# Tuning a minibinder against an Eagleeyevirus Gp84-like protein

The target is a Gp84-like domain-containing protein from Eagleeyevirus, and the sequence shown may be just one domain of it.

Target sequence: MFTLTVVDTNKADKRAEVKGSRVEVLLDHIEAVAARNDCTIVHVVDREYGEVFKNGKVVGRWIITDDKAPTIVNRAMVEAVYLRPGDVIVRNDFVRTVTNVNYHPVQGEVSISCEYETVNGKSGETLRFSTHEKIKKLDLAS

The binder is a helical miniprotein of 83 residues.

Starting sequence: MEELIERVREALAGSRAMRIIAQLAFLDYPEGESREEAARSARRLLKKNFKDVPIVQRFLEEIEEAGGGDRFLMEFLAYFRRR

Folding the sequences together gives this model.
Amino acid sequence: MFTLTVVDTNKADKRAEVKGSRVEVLLDHIEAVAARNDCTIVHVVDREYGEVFKNGKVVGRWIITDDKAPTIVNRAMVEAVYLRPGDVIVRNDFVRTVTNVNYHPVQGEVSISCEYETVNGKSGETLRFSTHEKIKKLDLAS
Amino acid sequence: MEELIERVREALAGSRAMRIIAQLAFLDYPEGESREEAARSARRLLKKNFKDVPIVQRFLEEIEEAGGGDRFLMEFLAYFRRR
């Protein structure tokens, strides 16, 4: 299952999502919609994402995503104390998965054990944060 | 450059971190922040997460030297959004 997302560049809140079993179905759909509106579909990367043109001007942008792949659905700054095992964070430019959370109330600190991917497998690290320190958390779907 | 791209794709095939980095780069697309800012962030993440993968580091150096590399990097990242 794939999702086509289309946005009007002049109306940021005008967003359409269409689901399809195959990328070809979604491409046929957007081509048909574009034709009805006197628009042309341009692929910046073939079958992945691109733009919608009308009268020589970009009027929209589109992207196709795979619903079965882990997909980032949200990005938020959260306090370290609210992190839980399984959470995905970005810290010191590493993409990390939280494996354990230990709260140290006397010190006002939280120890976050996490792992990140290396070419030879996974590596672990424990980071210390103040309880209220905000950490970038990624919410994944699927 | 084509051979280099294929070797990088092979080196990063199946990497969860690579897929997350690629998806993060497109998170606000199509509503879209600056493509330049997304490329800069993705470049930092790639440099750090794959510092032990010389072919990736060479690739990043080559696109920086070529100029206009932000668009090229975003096109390269698109390949990994679903892989």
């Amino acid at each position: 299952m794939f999702t086509l997302t289309v946005v009007d560049t002049n109306k940021a809140d005008k967003r359409a999502e269409v689901k399809g079993s195959r990328v070809e179905v979604l491409l046929d759909h957007i081509e048909a919609v574009a034709a009805r509106n006197d628009c042309t579909i341009v692929h910046v990367v073939d079958r992945e994402y691109g733009e919608v043109f009308k009268n020589g001007k970009v009027v929209g942008r589109w992207i196709i995503t795979d619903d079965k792949a882990p997909t980032i659905v949200n990005r938020a700054m959260v306090e370290a104390v609210y992190l839980r095992p399984g959470d995905v964070i970005v810290r010191n430019d590493f993409v990390r998965t939280v494996t354990n959370v230990n709260y140290h109330p006397v010190q006002g600190e939280v120890s976050i054990s996490c792992e990140y991917e290396t070419v030879n497998g996974k590596s672990g690290e424990t980071l210390r944060f103040s309880t209220h320190e905000k950490i970038k958390k990624l919410d994944l779907a699927s | 450059m084509e051979e280099l791209i294929e070797r990088v794709r092979e080196a990063l095939a199946g990497s969860r971190a690579m897929r997350i980095i690629a998806q993060l780069a497109f998170l606000d697309y199509p509503e879209g922040e600056s493509r330049e800012e997304a490329a800069r962030s993705a470049r930092r993440l790639l440099k750090k997460n794959f510092k032990d993968v010389p072919i990736v580091q060479r690739f990043l150096e080559e696109i920086e030297e070529a100029g206009g590399g932000d668009r090229f990097l975003m096109e390269f990242l698109a390949y990994f959004r679903r892989r």

The site consists mostly of target strands. Binder helix 2 runs across the target's V7, R61, I63, I72 and V95, helix 3 meets the region around D93, and helix 5 and the tail lie by V45, E48 and Y49.

All structures and effects on binding here come from a model's predictions, with nothing measured. Each candidate changes the baseline, the best design so far, and change positions always refer to the binder.

## 1. Positions 30, 49, 72 and 78

This candidate combines P to L at position 30, N to Q at 49, F to E at 72 and A to F at 78. It scores level with the baseline and is not kept.

Leucine retains contact with target V7 and R61 and reaches I63, but gives up T5 and proline's backbone hydrogen bond to R61. Glutamine still bonds to the target's V95 backbone, trading D93 and F94 for E117. Phenylalanine touches target Y49 but not V45, and position 72 has no steady contact either way. Gains and losses may cancel.

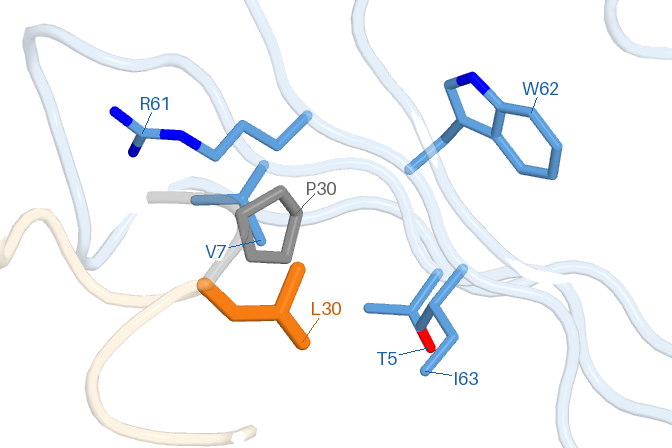
P to L at position 30, with the old side chain gray, the new one orange, and target T5, V7, R61, W62 and I63 blue. These views use one predicted model apiece and draw its polar contacts as dashes; a bond that most other predictions lack is treated as absent in the text.

## 2. Positions 21, 31, 49 and 71

With I to F at position 21, E to M at 31, N to W at 49 and R to V at 71, the candidate scores far below the baseline.

The model cannot place it reliably, so only the old contacts offer clues. Binder I21 rests on target V95, E31 pairs with target R15, and N49 bonds to the backbone of target D93 and V95. Added bulk or lost polar groups could each be responsible.

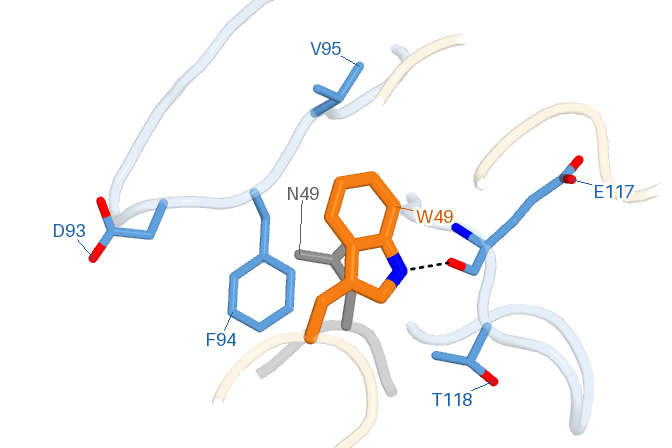
N to W at position 49, beside target D93, F94, V95 and E117.

## 3. Position 48

Changing K to R at position 48 leaves the score about even with the baseline, which stays.

Like lysine, arginine bonds to the target's N92 backbone and lies against D93, although it loses F94. The two long, positive side chains appear nearly interchangeable here.

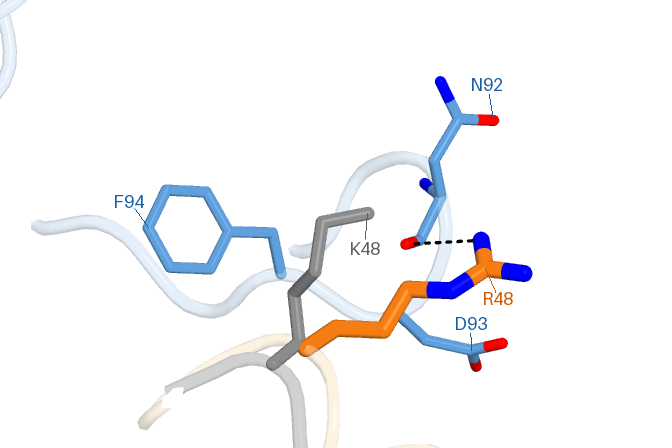
K to R at position 48, with target N92, D93 and F94.

## 4. Position 48 again

A change of K to S at position 48 also scores on a par with the baseline and is set aside.

Serine bonds to the backbone of target D93 instead of N92 and no longer touches F94. Elsewhere, binder P30 and E31 lose some packing. The tie suggests that position 48 needs neither length nor charge.

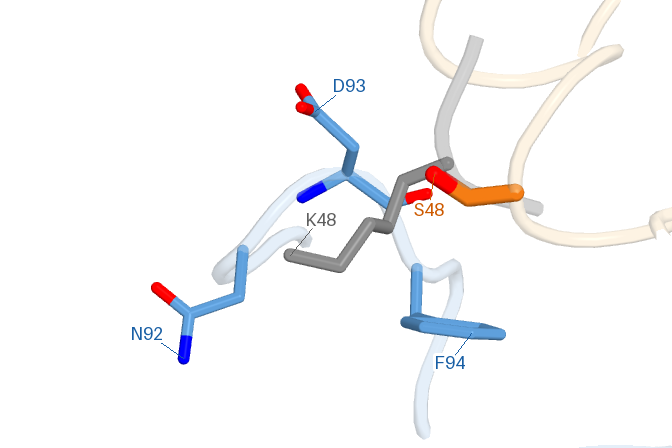
K to S at position 48, with target N92, D93 and F94.

## 5. Positions 45, 49, 75 and 83

Here L to Y at position 45 joins N to Q at 49, E to Q at 75 and R to E at 83. The score falls far below the baseline, with no dependable pose.

Tyrosine puts a ring where leucine meets target D93, and the tail's salt bridge partner for target E48 becomes a like charge. Either might hurt. Glutamine at 49 also appears in the tied first candidate, making it a weaker suspect.

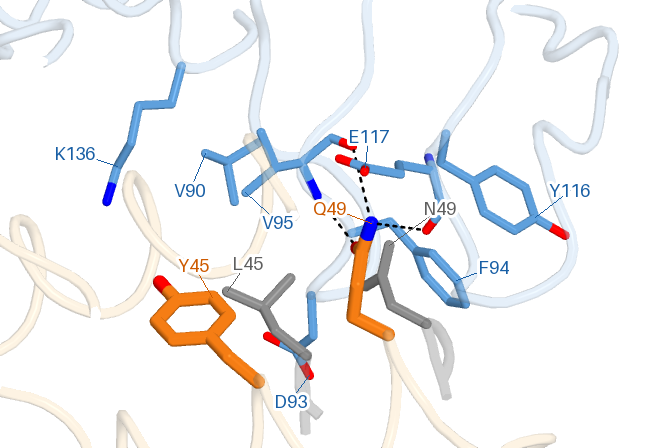
N to Q at position 49 and L to Y at 45, near target V90, D93, F94 and V95.

## 6. Positions 24, 33, 48 and 82

The changes are L to F at position 24, E to S at 33, K to R at 48 and R to A at 82. Together they score below the baseline.

The pose is uncertain. Phenylalanine may fit poorly where leucine sits against target I72 and L138, and alanine cannot keep arginine's salt bridge to target E48. Only the change at 48 has been tested alone, and it is neutral.

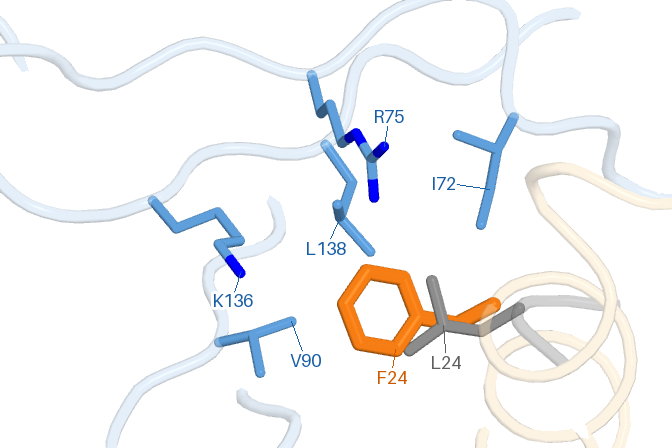
L to F at position 24, among target I72, R75, V90 and L138.

## 7. Positions 20, 31, 75 and 81

This candidate takes I to M at position 20, E to M at 31, E to M at 75 and R to M at 81. It lands far below the baseline and has no convincing placement.

Binder R81 normally forms a salt bridge with target E48 and bonds to the E48 and I64 backbones. Methionine cannot reproduce this, nor E31's pairing with target R15. Lost polar contacts are a plausible cause, though no change is isolated.

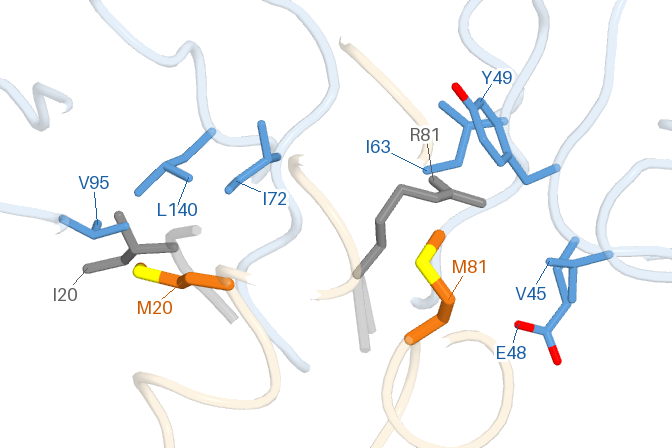
I to M at position 20 and R to M at 81, with target E48, I63, I72 and V95.

## 8. Positions 23, 28, 44 and 81

Combining Q to N at position 23, D to S at 28, R to M at 44 and R to M at 81 gives a score far below the baseline.

No trustworthy pose emerges. Asparagine may be too short for glutamine's hydrogen bonds to the backbone of target P70 and I72. The other changes remove the charges that pair with target R75, D93 and E48, respectively.

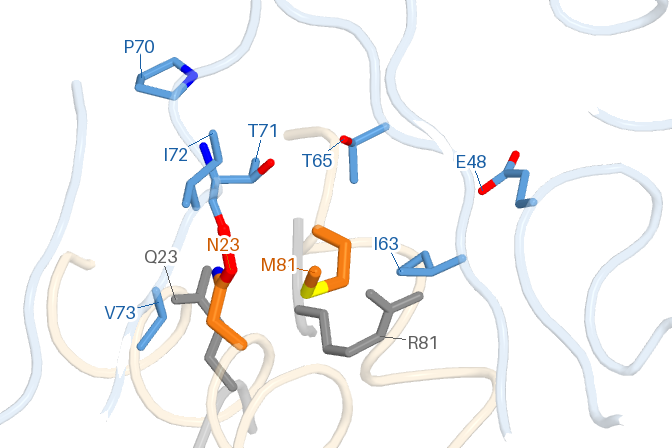
Q to N at position 23 and R to M at 81, with target E48, I63, P70 and I72.

## 9. Positions 28, 30, 49 and 78

Next come D to Y at position 28, P to L at 30, N to Y at 49 and A to E at 78. The candidate scores far below the baseline, and its position on the target is unresolved.

Binder D28's salt bridge to target R75 is sacrificed, a ring replaces the backbone-binding N49, and a charge arrives where alanine meets target V45 and Y49. Any of these could contribute.

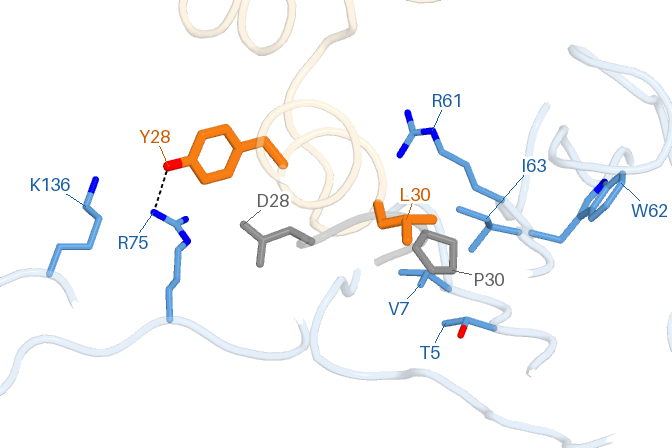
P to L at position 30 and D to Y at 28, near target V7, R61, I63 and R75.

## 10. Position 24

On its own, L to M at position 24 scores below the baseline.

Without a reliable pose, the reason is an inference. Both residues are hydrophobic, so leucine's branched shape probably matters against target I72 and L138. That would also fit the result with phenylalanine in candidate 6.

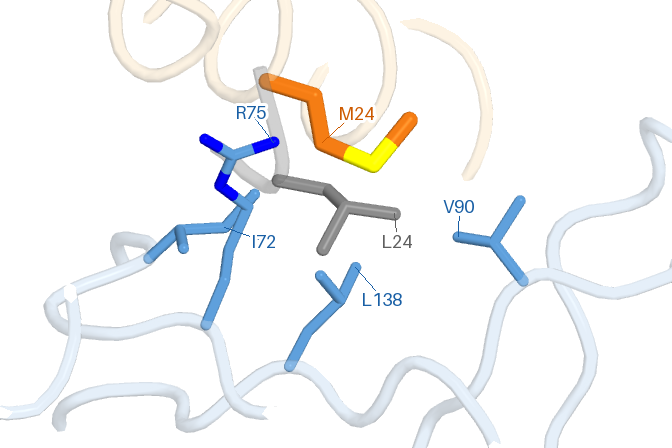
L to M at position 24, among target I72, R75, V90 and L138.

## 11. Positions 20, 21, 75 and 82

This set is I to E at position 20, I to V at 21, E to A at 75 and R to Y at 82. It scores far below the baseline, without a settled pose.

Both isoleucines cover target V95, and one becomes charged while the other shrinks. Alanine offers less surface to target V44 and V45, and tyrosine cannot form a salt bridge with target E48. Their separate effects are unknown.

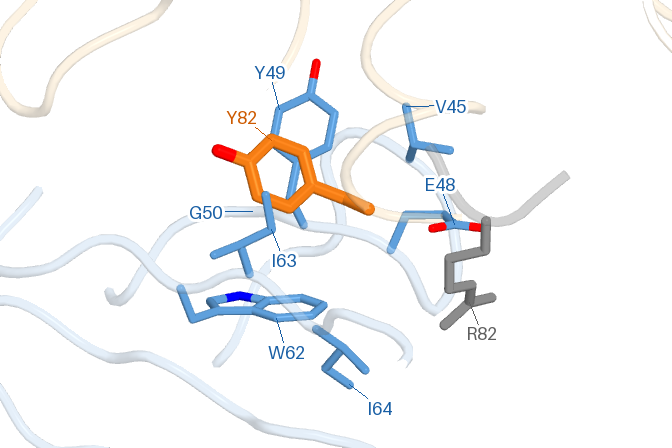
R to Y at position 82, laid onto the earlier design's pose near target E48, Y49, I63 and I64.

## 12. Position 45

The single change L to F at position 45 puts the score far below the baseline.

Leucine lies against target D93, and the variant cannot be placed with confidence. A rigid ring may be too bulky here, which would also fit tyrosine's result in candidate 5.

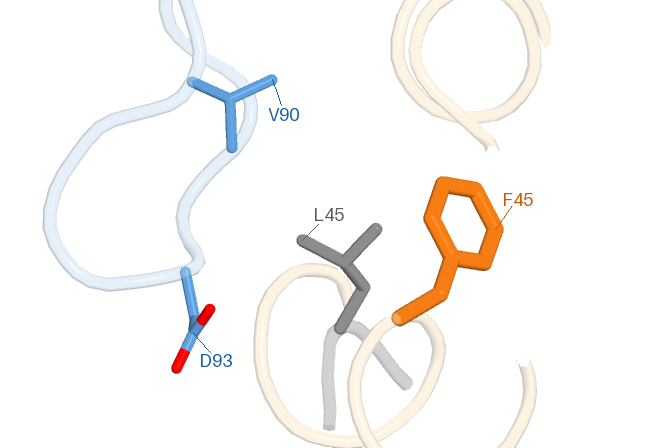
L to F at position 45, laid onto the earlier design's pose beside target V90 and D93.

## 13. Position 49

With N to F at position 49, the candidate scores far below the baseline and lacks a credible pose.

Asparagine's amide bonds to the backbone of target D93 and V95, which phenylalanine's side chain cannot do. Every aromatic tried here belongs to a much poorer candidate, while glutamine ties in one combination. The position seems to want an amide.

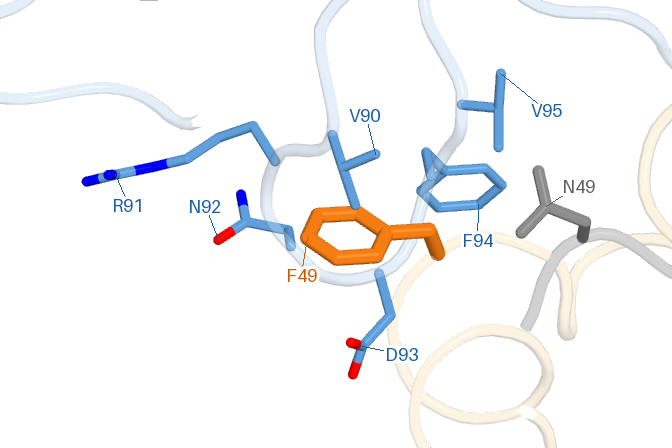
N to F at position 49, laid onto the earlier design's pose by target D93, F94 and V95.

## 14. Positions 19, 27, 30 and 44

The candidate carries R to P at position 19, L to Y at 27, P to D at 30 and R to P at 44. It scores below the baseline, and its placement is doubtful.

The new prolines may disturb helices 2 and 3, and the one at 44 removes a salt bridge to target D93. Tyrosine adds bulk by target I72 and R75, while aspartate brings charge toward target V7. The cause cannot be singled out.

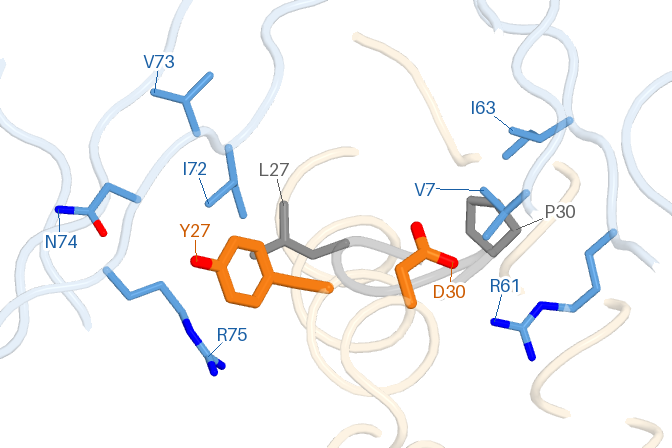
L to Y at position 27 and P to D at 30, near target V7, R61, I72 and R75.

## 15. Positions 17, 45, 48 and 59

Together, A to V at position 17, L to M at 45, K to R at 48 and F to Y at 59 score above the baseline. All four are carried forward.

Valine now contacts target V95, where alanine only grazes E117. Methionine stays against target D93, perhaps because it bends where a ring cannot. Arginine keeps the bond to the target's N92 backbone and adds a salt bridge to D93, while position 59 still makes no steady contact. Binder R16 loses its backbone bond to target E117. Arginine alone is neutral, and no other change is isolated, so the credit belongs to the set.

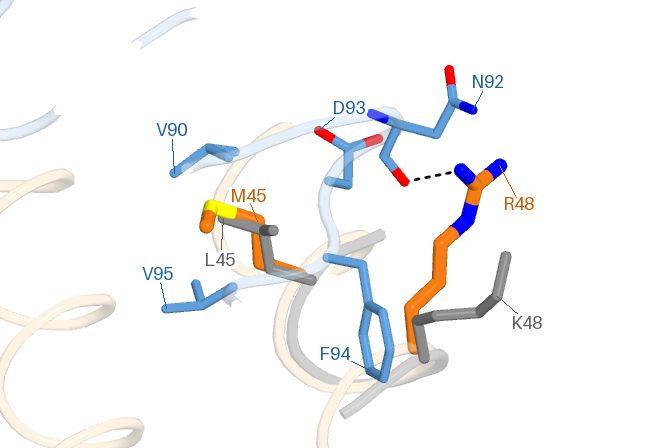
K to R at position 48 and L to M at 45, with target N92, D93, F94 and V95.

## 16. Position 30

Changing P to M at position 30 scores far above the new baseline and replaces it.

In that baseline, proline touches target T5, V7, R61 and I63. Methionine keeps these and reaches W62, although the backbone bond to R61 goes. Binder Y29 gains hydrogen bonds to target R61 and E51, and binder E31 leaves target V7 and R15 to pair with R75.

A long, flexible hydrophobic chain seems to fill this patch well. Leucine, in the mixed first candidate, reaches neither T5 nor W62.

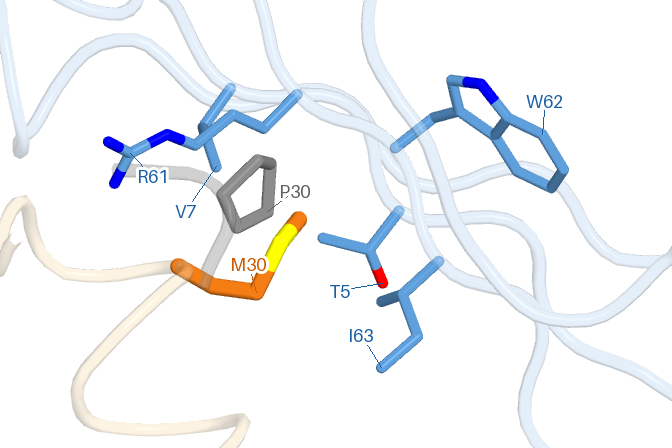
P to M at position 30, against target T5, V7, R61, W62 and I63.

## 17. Position 26

A candidate with F to M at position 26 scores about the same as the baseline, so phenylalanine stays.

Methionine covers the same target residues, Y49 and I63, while binder M30 loses touch with target T5. Hydrophobic contact appears sufficient here, with or without a ring.

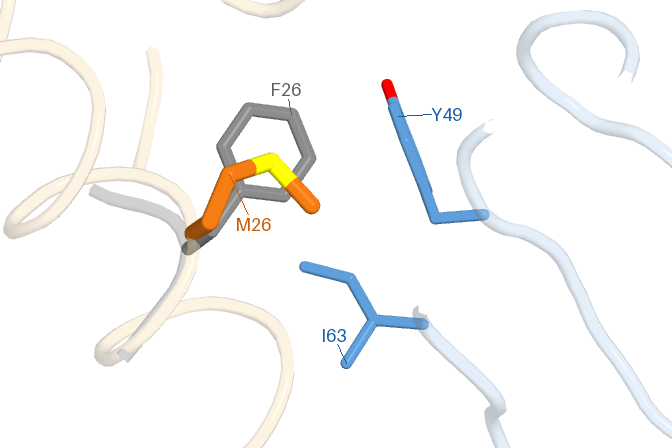
F to M at position 26, against target Y49 and I63.

## 18. Position 82

With R to Q at position 82, the candidate scores above the baseline and is kept.

Arginine's salt bridge to target E48 gives way to hydrogen bonds with the backbone of target I64 and D66, plus packing on T65. Binder R81 also gains a hydrogen bond to T65. Since binder R81 and R83 still pair with E48, an amide that engages the backbone is probably more useful than another positive charge.

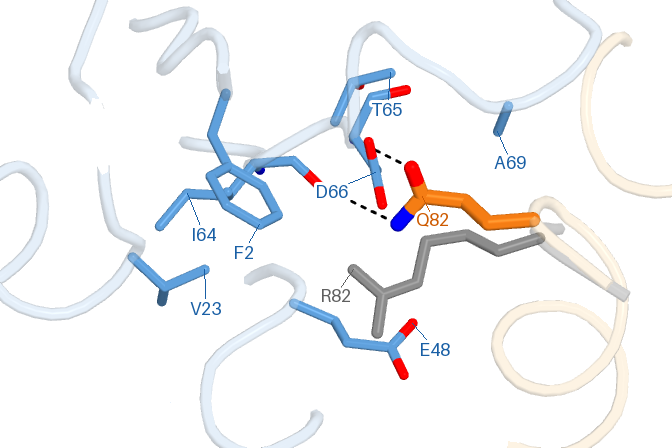
R to Q at position 82, with target E48, I64, T65 and D66.

## The resulting design

Candidate 18 is the best overall, scoring far above the start with a confidently predicted interface. It carries V17, M30, M45, R48, Y59 and Q82.

Final sequence: MEELIERVREALAGSRVMRIIAQLAFLDYMEGESREEAARSARRMLKRNFKDVPIVQRYLEEIEEAGGGDRFLMEFLAYFRQR

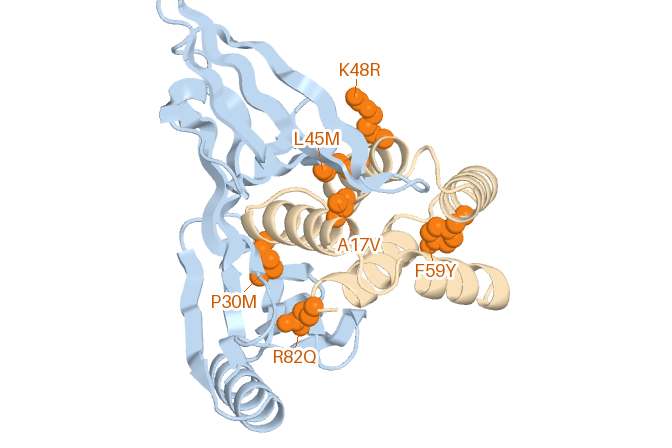
The final complex, with the target pale blue, the binder pale orange and the side chains that differ from the start as orange spheres.

## What this target wants from a binder

The predictions favor a hydrophobic face on binder helix 2. Methionine at 30, spread over target T5, V7 and R61 to I63, gives the largest single-change gain. Leucine is preferred at 24 against target I72 and L138, while 26 accepts phenylalanine or methionine. Binder V17 and I20 cover target V95, though neither is tested alone.

They also favor amides that meet the target's backbone: asparagine at 49 for D93 and V95, and glutamine at 82 for I64 and D66. Binder Q23 plays a similar role at target P70 and I72. Salt bridges link binder D28 and E31 to target R75, R44 to target D93, and R81 and R83 to target E48, but the evidence for keeping these and Q23 comes only from combined changes. Position 48 is permissive, accepting lysine, arginine or serine.

The clearest things to avoid, for predicted binding, are aromatic rings at 45 and 49 and replacing the leucine at 24. Stripping several polar contacts at once or putting prolines into the helices also looks risky.